Shaping a nanobody against a Brevibacillus pentapeptide repeat protein

An arginine sits in a loop just ahead of a leucine, a tyrosine and a histidine, putting a positive charge beside greasy and aromatic side chains. It belongs to our target, a pentapeptide repeat-containing protein from Brevibacillus, or possibly one domain of it.

The target sequence: MDELHRVPGLLGVQFAYADLEGADFRHSRLYHANFHGANMRNAVFFEKDRERFALSVAQRQQIEWKTE

The starting binder, a 125-residue nanobody: DVQLVESGGGSVQAGGSLRLSCAASGKTDSILIMGWFRQAPGKEREGVAAGVPGARYRYYADSVKGRFTVSLDNAENTVYLQMNSLKPEDTALYYCAALDKGSRSSPFTIKFDYWGQGTQVTVSS

Computed backbone of the complex, before any changes:
């Protein structure tokens, strides 16, 4: 079993205050990821996932939303 | 569908430097996070450093901050770990690992999907 006990800063996929400019989250299923305070400028998500990730209003305005 | 191959391990005196490489092949567009883990004899495996391809985000364990630098070459699908000011306590088997975009992690547990074979780093006094 290749389980990780803990990765500080990555437990539960923690991106708090991370610089995620340009990161591509299309096809991602990490709906529990913590984006608090993260820079989401030009990060890429599918429009269909708009309500599936825990994103602030400001972050949703930063994101480049893609169809399909 | 992703294969990871580490290289660059070896023996070095304390204070020295090594650079590890990890080449990814296969469906590399599916990778969300690439990183480095290590396991010393008698200790639990621990996260060392990680990055998100295409983004500036980098994670470092407190024990390596300021000494280690992770970098990613998206064109070559390769992640590097530059290890400077090495100490005997850095001696470990170092693994490259990757988290698939489709992975479903709980809020309290991350399971990386792909793992390399490991490369040994030995730092002598």
């Amino acid at each position: 079993m290749d389980e990780l006990h803990r990765v500080p800063g990555l437990l539960g996929v923690q991106f708090a205050y991370a610089d995620l400019e340009g990161a591509d989250f299309r096809h991602s299923r990490l709906y529990h990821a913590n984006f608090h305070g993260a820079n989401m400028r030009n990060a890429v998500f599918f429009e269909k996932d708009r309500e599936r990730f825990a994103l602030s209003v400001a972050q949703r305005q930063q994101i480049e939303w893609k169809t399909e | 569908d992703v294969q990871l191959v580490e290289s660059g391990g070896g023996s070095v005196q304390a204070g020295g430097s090594l650079r590890l490489s990890c080449a990814a092949s296969g469906k590399t567009d599916s990778i969300l996070i690439m990183g480095w883990f290590r396991q010393a004899p008698g200790k639990e495996r621990e996260g060392v450093a990680a990055g998100v391809p295409g983004a500036r985000y980098r994670y470092y364990a407190d024990s390596v901050k300021g000494r280690f630098t992770v970098s990613l070459d998206n064109a070559e699908n390769t992640v590097y770990l530059q290890m400077n000011s090495l100490k005997p306590e850095d001696t470990a088997l170092y693994y490259c690992a990757a988290l698939d975009k489709g992975s479903r992690s709980s809020p309290f547990t991350i399971k990386f999907d792909y793992w390399g074979q490991g490369t040994q780093v030995t730092v002598s006094s």

Numbering runs sequentially along each chain, without an antibody scheme. However believable they look, the structures and binding effects here are computed, and none is measured. Each candidate is built on the running best and compared with it. Mutations are always in the nanobody.

We begin with A55->Q/Y59->W in CDR2. The starting design has no reliable placement on the target, so neither old residue has known partners. The candidate is predicted to bind more weakly. It is also unplaced, so contacts cannot tell us why.

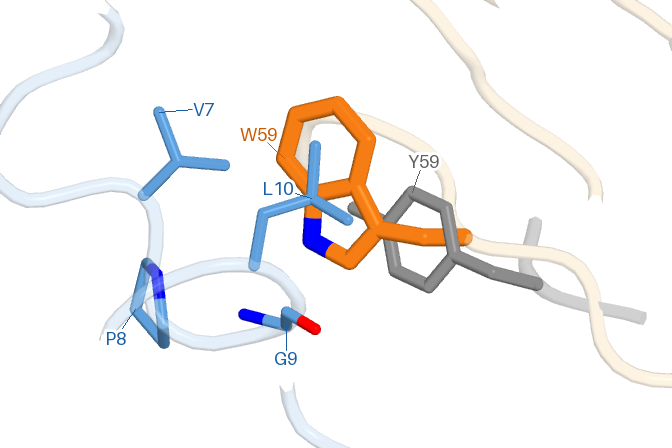
Y59->W beside target V7, P8, G9 and L10, with the old side chain gray, the new one orange and target residues blue. In every panel, a dashed line is a polar contact in that particular model; the text goes by what most predictions agree on, which may be fewer bonds.

Y59->D/F108->Y puts an acid in CDR2 and adds a hydroxyl to a CDR3 ring, both at positions without assignable contacts. Predicted binding is about the same, and the pose stays unsettled.

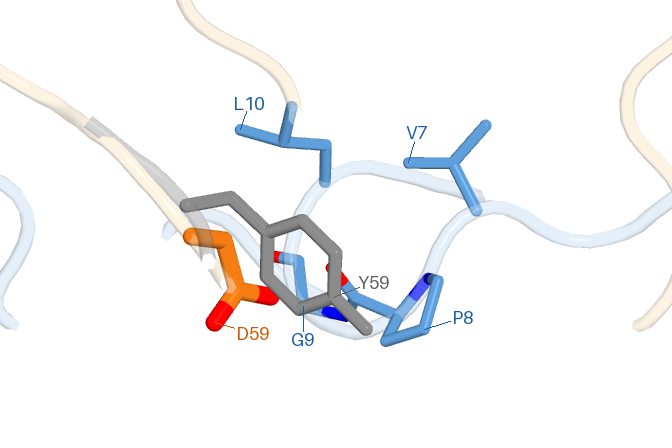
Y59->D with target residues V7 through L10.

D29->S/P107->S replaces a CDR1 acid and a CDR3 proline, whose partners are likewise unknown. This candidate is predicted to bind about as tightly as the start, and no dependable interface appears.

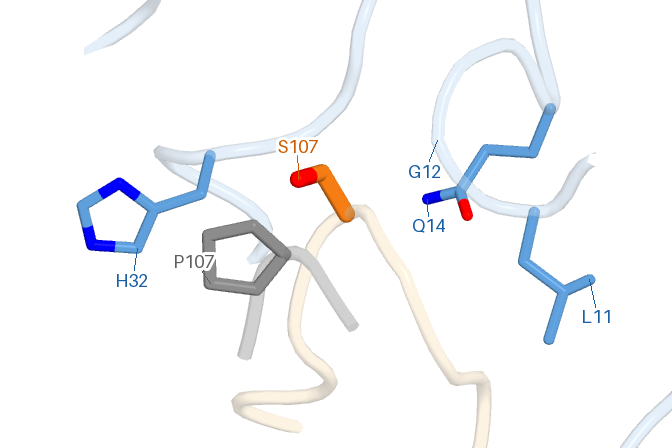
P107->S with target L11, G12, Q14 and H32.

R56->Y/Y57->R swaps two CDR2 neighbors that have no established contacts. It is predicted to bind more weakly, though without a trustworthy pose the cause is open.

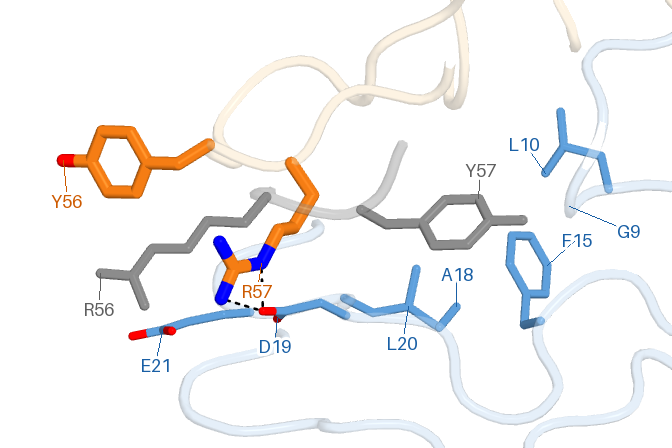
R56->Y/Y57->R with target residues including L10, F15, D19 and E21.

Y57->I/Y59->L exchanges two CDR2 tyrosines, both still unplaced, for aliphatic side chains. The prediction is for weaker binding, again with no interface to inspect.

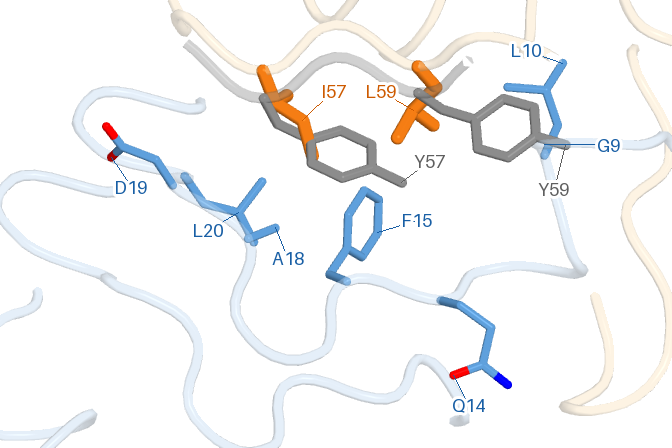
Y57->I/Y59->L with target residues including G9, L10, F15 and A18.

L32->A/Y57->L trims a CDR1 leucine and removes the ring at 57, neither with known partners. This too is predicted to bind more weakly and remains unplaced. Every replacement of Y57 has accompanied a loss, hinting that the tyrosine is useful, but none was made alone.

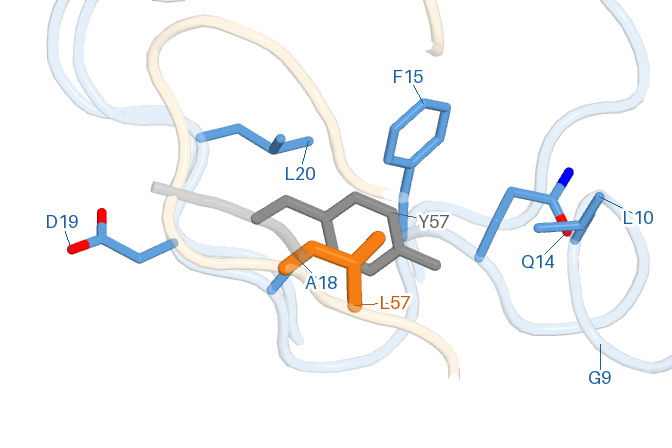
Y57->L with target residues including L10, F15, A18 and D19.

P107->E/F108->Y alters adjacent CDR3 residues for which no contacts can be given. Predicted binding hardly moves and the pose is still uncertain, so the start remains the running best.

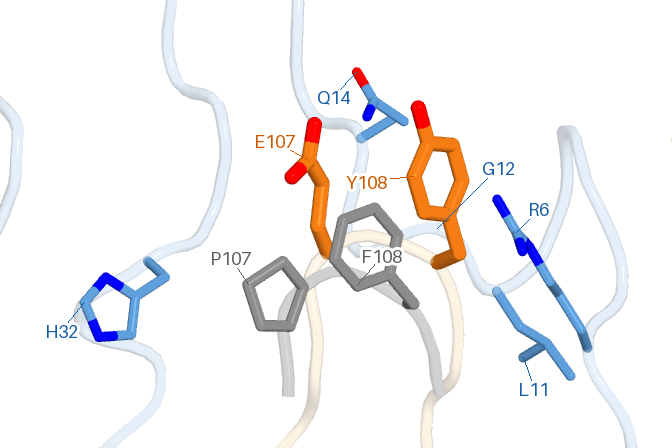
P107->E/F108->Y with target R6, L11, G12, Q14 and H32.

Y59->D/T109->P pairs the CDR2 aspartate with a CDR3 proline, again replacing residues without defined partners. The candidate is predicted to bind far more tightly and becomes the running best. A credible pose emerges, with D59 lying against target G9 and L10 and hydrogen bonding to their backbone. P109 makes no consistent contact. A carboxylate suits exposed backbone amides near the start of a helix, and proline may stiffen CDR3 into a useful shape. Since D59 brought no gain alongside Y108, it may need the proline, but neither mutation is isolated.

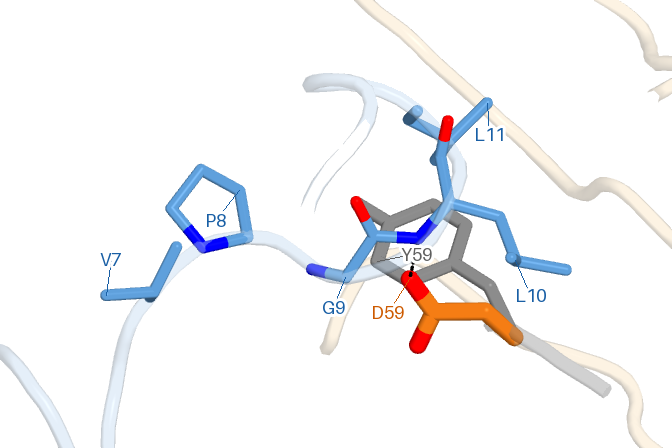
Y59->D with target residues V7 through L11.

V52->P/G102->S changes a CDR2 valine resting on target L10 and a CDR3 glycine that grazes target H27 and R29. Binding is predicted to be far weaker, and the pose dissolves. Both mutations restrict the backbone, so either could distort a loop that has to fit closely.

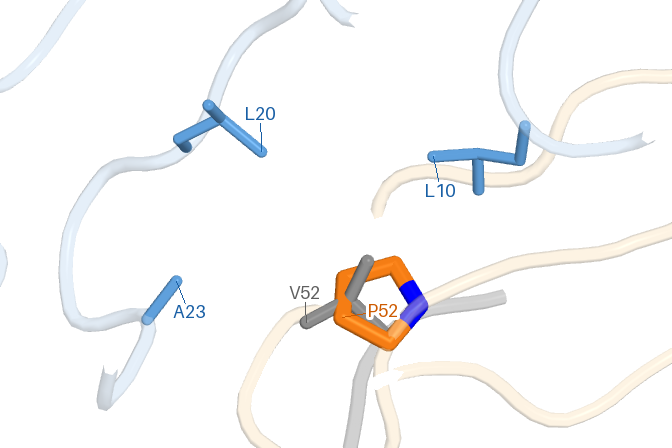
V52->P, with the candidate laid onto the earlier design's pose, beside target L10, L20 and A23.

D59->K/S103->A reverses the charge that meets the backbone of target G9 and L10, and alters a serine that brushes target R29 and L30. The candidate is predicted to bind much more weakly and can no longer be placed. Lysine cannot accept hydrogen bonds as aspartate does, which is the likelier explanation, although S103->A may contribute.

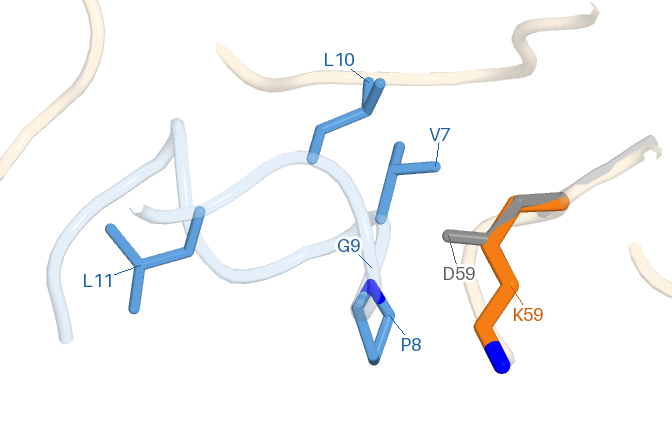
D59->K with target residues V7 through L11.

R104->Y/P107->S acts on CDR3, where R104 sits close to the like charge of target R29 and P107 has no regular partner. It is predicted to bind more tightly, and both mutations enter the running best. Y104 lies against target R29, Y31 and H32 and hydrogen bonds to H32, while S107 stays free. Nearby, the backbone of binder G102 gains a hydrogen bond to R29, and binder F108 reaches target V13 and L30. Binder S105 gives up its contact with L30 and its bond to the H32 backbone. Trading repulsion for a ring that suits arginine and aromatic neighbors probably helps, though losing the proline may also let the loop resettle.

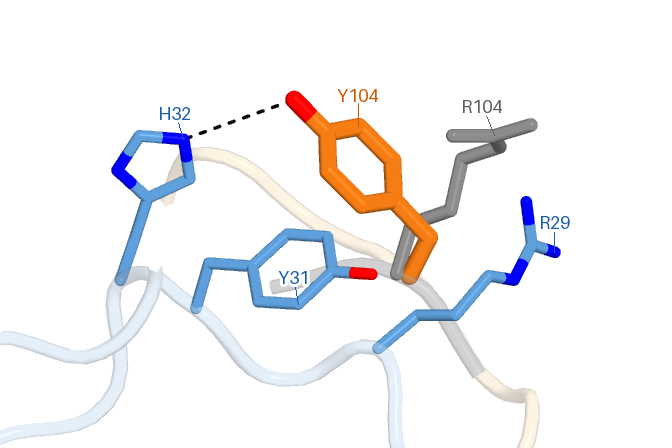
R104->Y with target R29, Y31 and H32.

I33->V/V52->L shortens a CDR1 residue that contacts target L10, V13 and F15, and lengthens the valine on L10. The prediction is that it binds more weakly. V33 only skims L10 and F15, and although L52 adds target L20, binder K101 loses its hydrogen bond to the backbone of target D24. Apparently extra bulk at 52 does not make up for looser packing at 33, or itself nudges the nanobody aside.

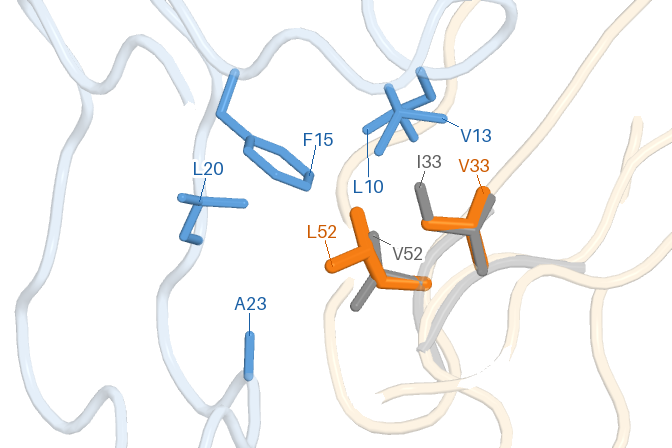
I33->V/V52->L with target L10, V13, F15, L20 and A23.

P53->T/F108->Y replaces a CDR2 proline with no lasting contact and the ring that covers target V13, Q14, L30, H32 and A33. This candidate is predicted to bind more tightly and takes over as the running best. T53 just reaches target A23. Y108 keeps the ring's partners except L30, which binder L99 now meets, and binder I110 gains a backbone-to-backbone hydrogen bond with target G12. The benefit may come from CDR3 seating better, since the new hydroxyl has no evident bond. Y108 brought no gain in the earlier, unplaced candidates, and its share cannot be separated from that of T53.

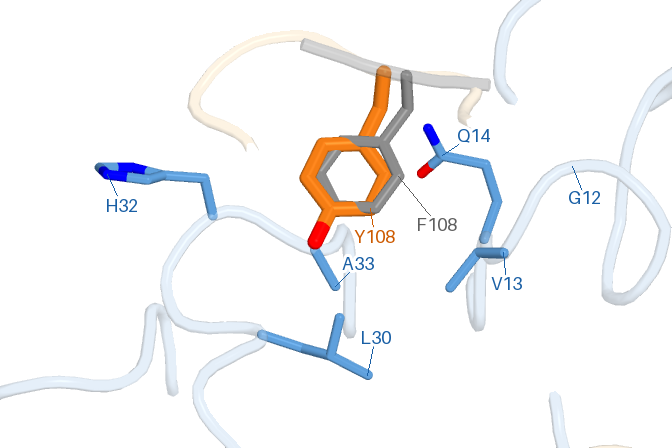
F108->Y with target G12, V13, Q14, L30, H32 and A33.

S106->D/Y108->E puts acids in place of a serine that lightly touches target H32 and the tyrosine spanning target V13, Q14, H32 and A33. Predicted binding is far weaker. D106 still only grazes H32, and E108 holds no persistent contact. Binder L99 lets go of target L30, and binder P109 and I110 lose their contact and hydrogen bond, respectively, with target G12. A flexible, charged side chain probably cannot replace a broad ring here, and the neighboring contacts seem to depend on that ring.

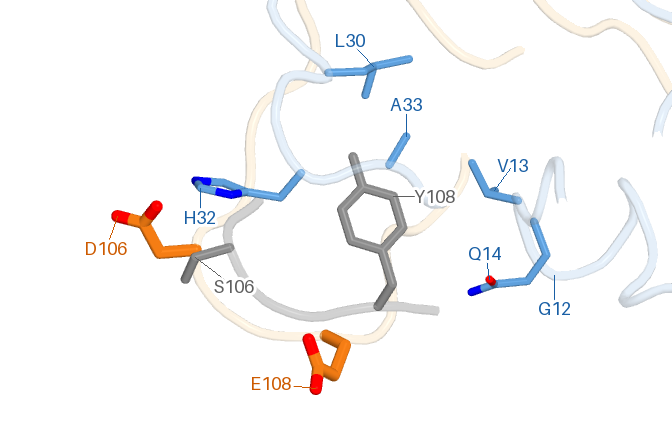
S106->D/Y108->E with target G12, V13, Q14, L30, H32 and A33.

L99->R/Y104->W changes the CDR3 leucine lying on target V13 and L30, and the tyrosine that meets target R29 and Y31 and bonds to H32. The candidate is predicted to bind far more weakly, with no convincing pose. Arginine would push a charge into a greasy patch, while tryptophan is bulkier and lacks the hydroxyl, so either could be responsible.

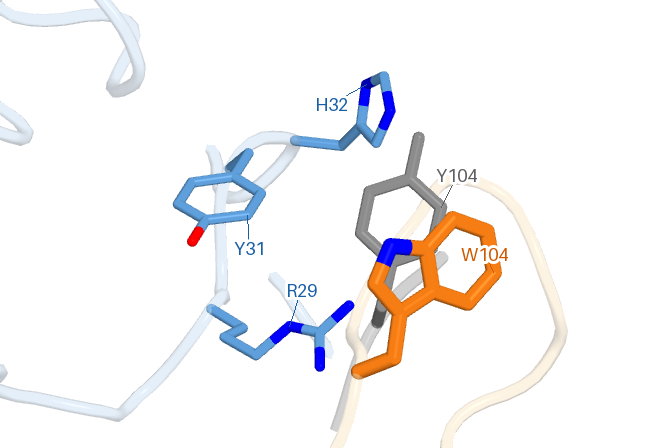
Y104->W with target R29, Y31 and H32.

D29->S/A55->S changes a CDR1 aspartate without a stable target partner and a CDR2 alanine nestled against target A23. It is predicted to bind much more weakly, and the pose is lost. Position 55 may prefer a small nonpolar group, which also fits the earlier glutamine, or D29 may support its own loop. The contacts do not explain so large a drop.

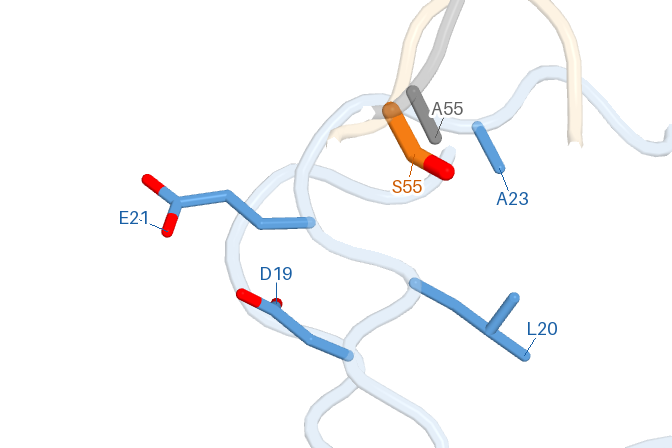
A55->S with target D19, L20, E21 and A23.

The best design overall carries P53->T/Y59->D/R104->Y/P107->S/F108->Y/T109->P. It is predicted to bind far more tightly than the start, through a confidently modelled interface.

Its sequence: DVQLVESGGGSVQAGGSLRLSCAASGKTDSILIMGWFRQAPGKEREGVAAGVTGARYRDYADSVKGRFTVSLDNAENTVYLQMNSLKPEDTALYYCAALDKGSYSSSYPIKFDYWGQGTQVTVSS

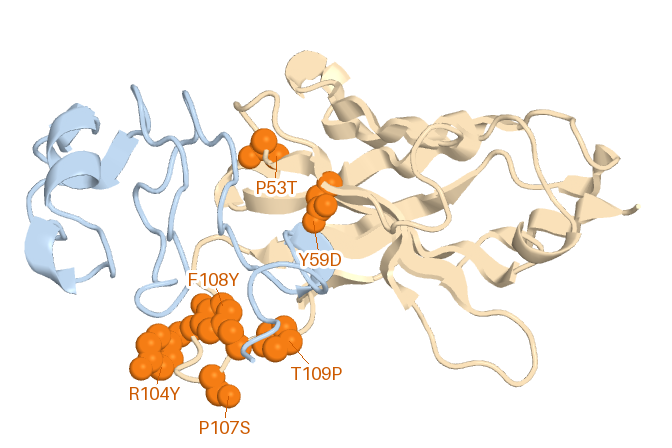
The whole final complex, with the target pale blue, the binder pale orange and side chains that differ from the start as orange spheres.

For this target, the predictions favor close nonpolar packing over its L10, L11, V13, F15 and L30. The nanobody supplies this with I33, A50, V52 and L99, helped by framework F37 and by I110 and F112. Around that core, binder L32 meets target F25, a small A55 fits target A23, and the Y57 ring covers target L10, A18 and D19.

They also favor a few well-placed polar groups: an acceptor such as D59 at the backbone of target L10, and a base such as K101, which forms a salt bridge with target D24 and backbone hydrogen bonds along that loop. CDR3 does best with a tyrosine at 104 against target R29, Y31 and H32, an aromatic ring at 108 over target V13, Q14, H32 and A33, and P109 and the I110 backbone beside target G12.

The changes to avoid, in these predictions, are positive charge at binder 59, 99 or 104, an acid at 108, a shorter side chain at 33, a polar one at 55, and new backbone constraints at 52 or 102. Because mutations always came in pairs, each preference is an inference.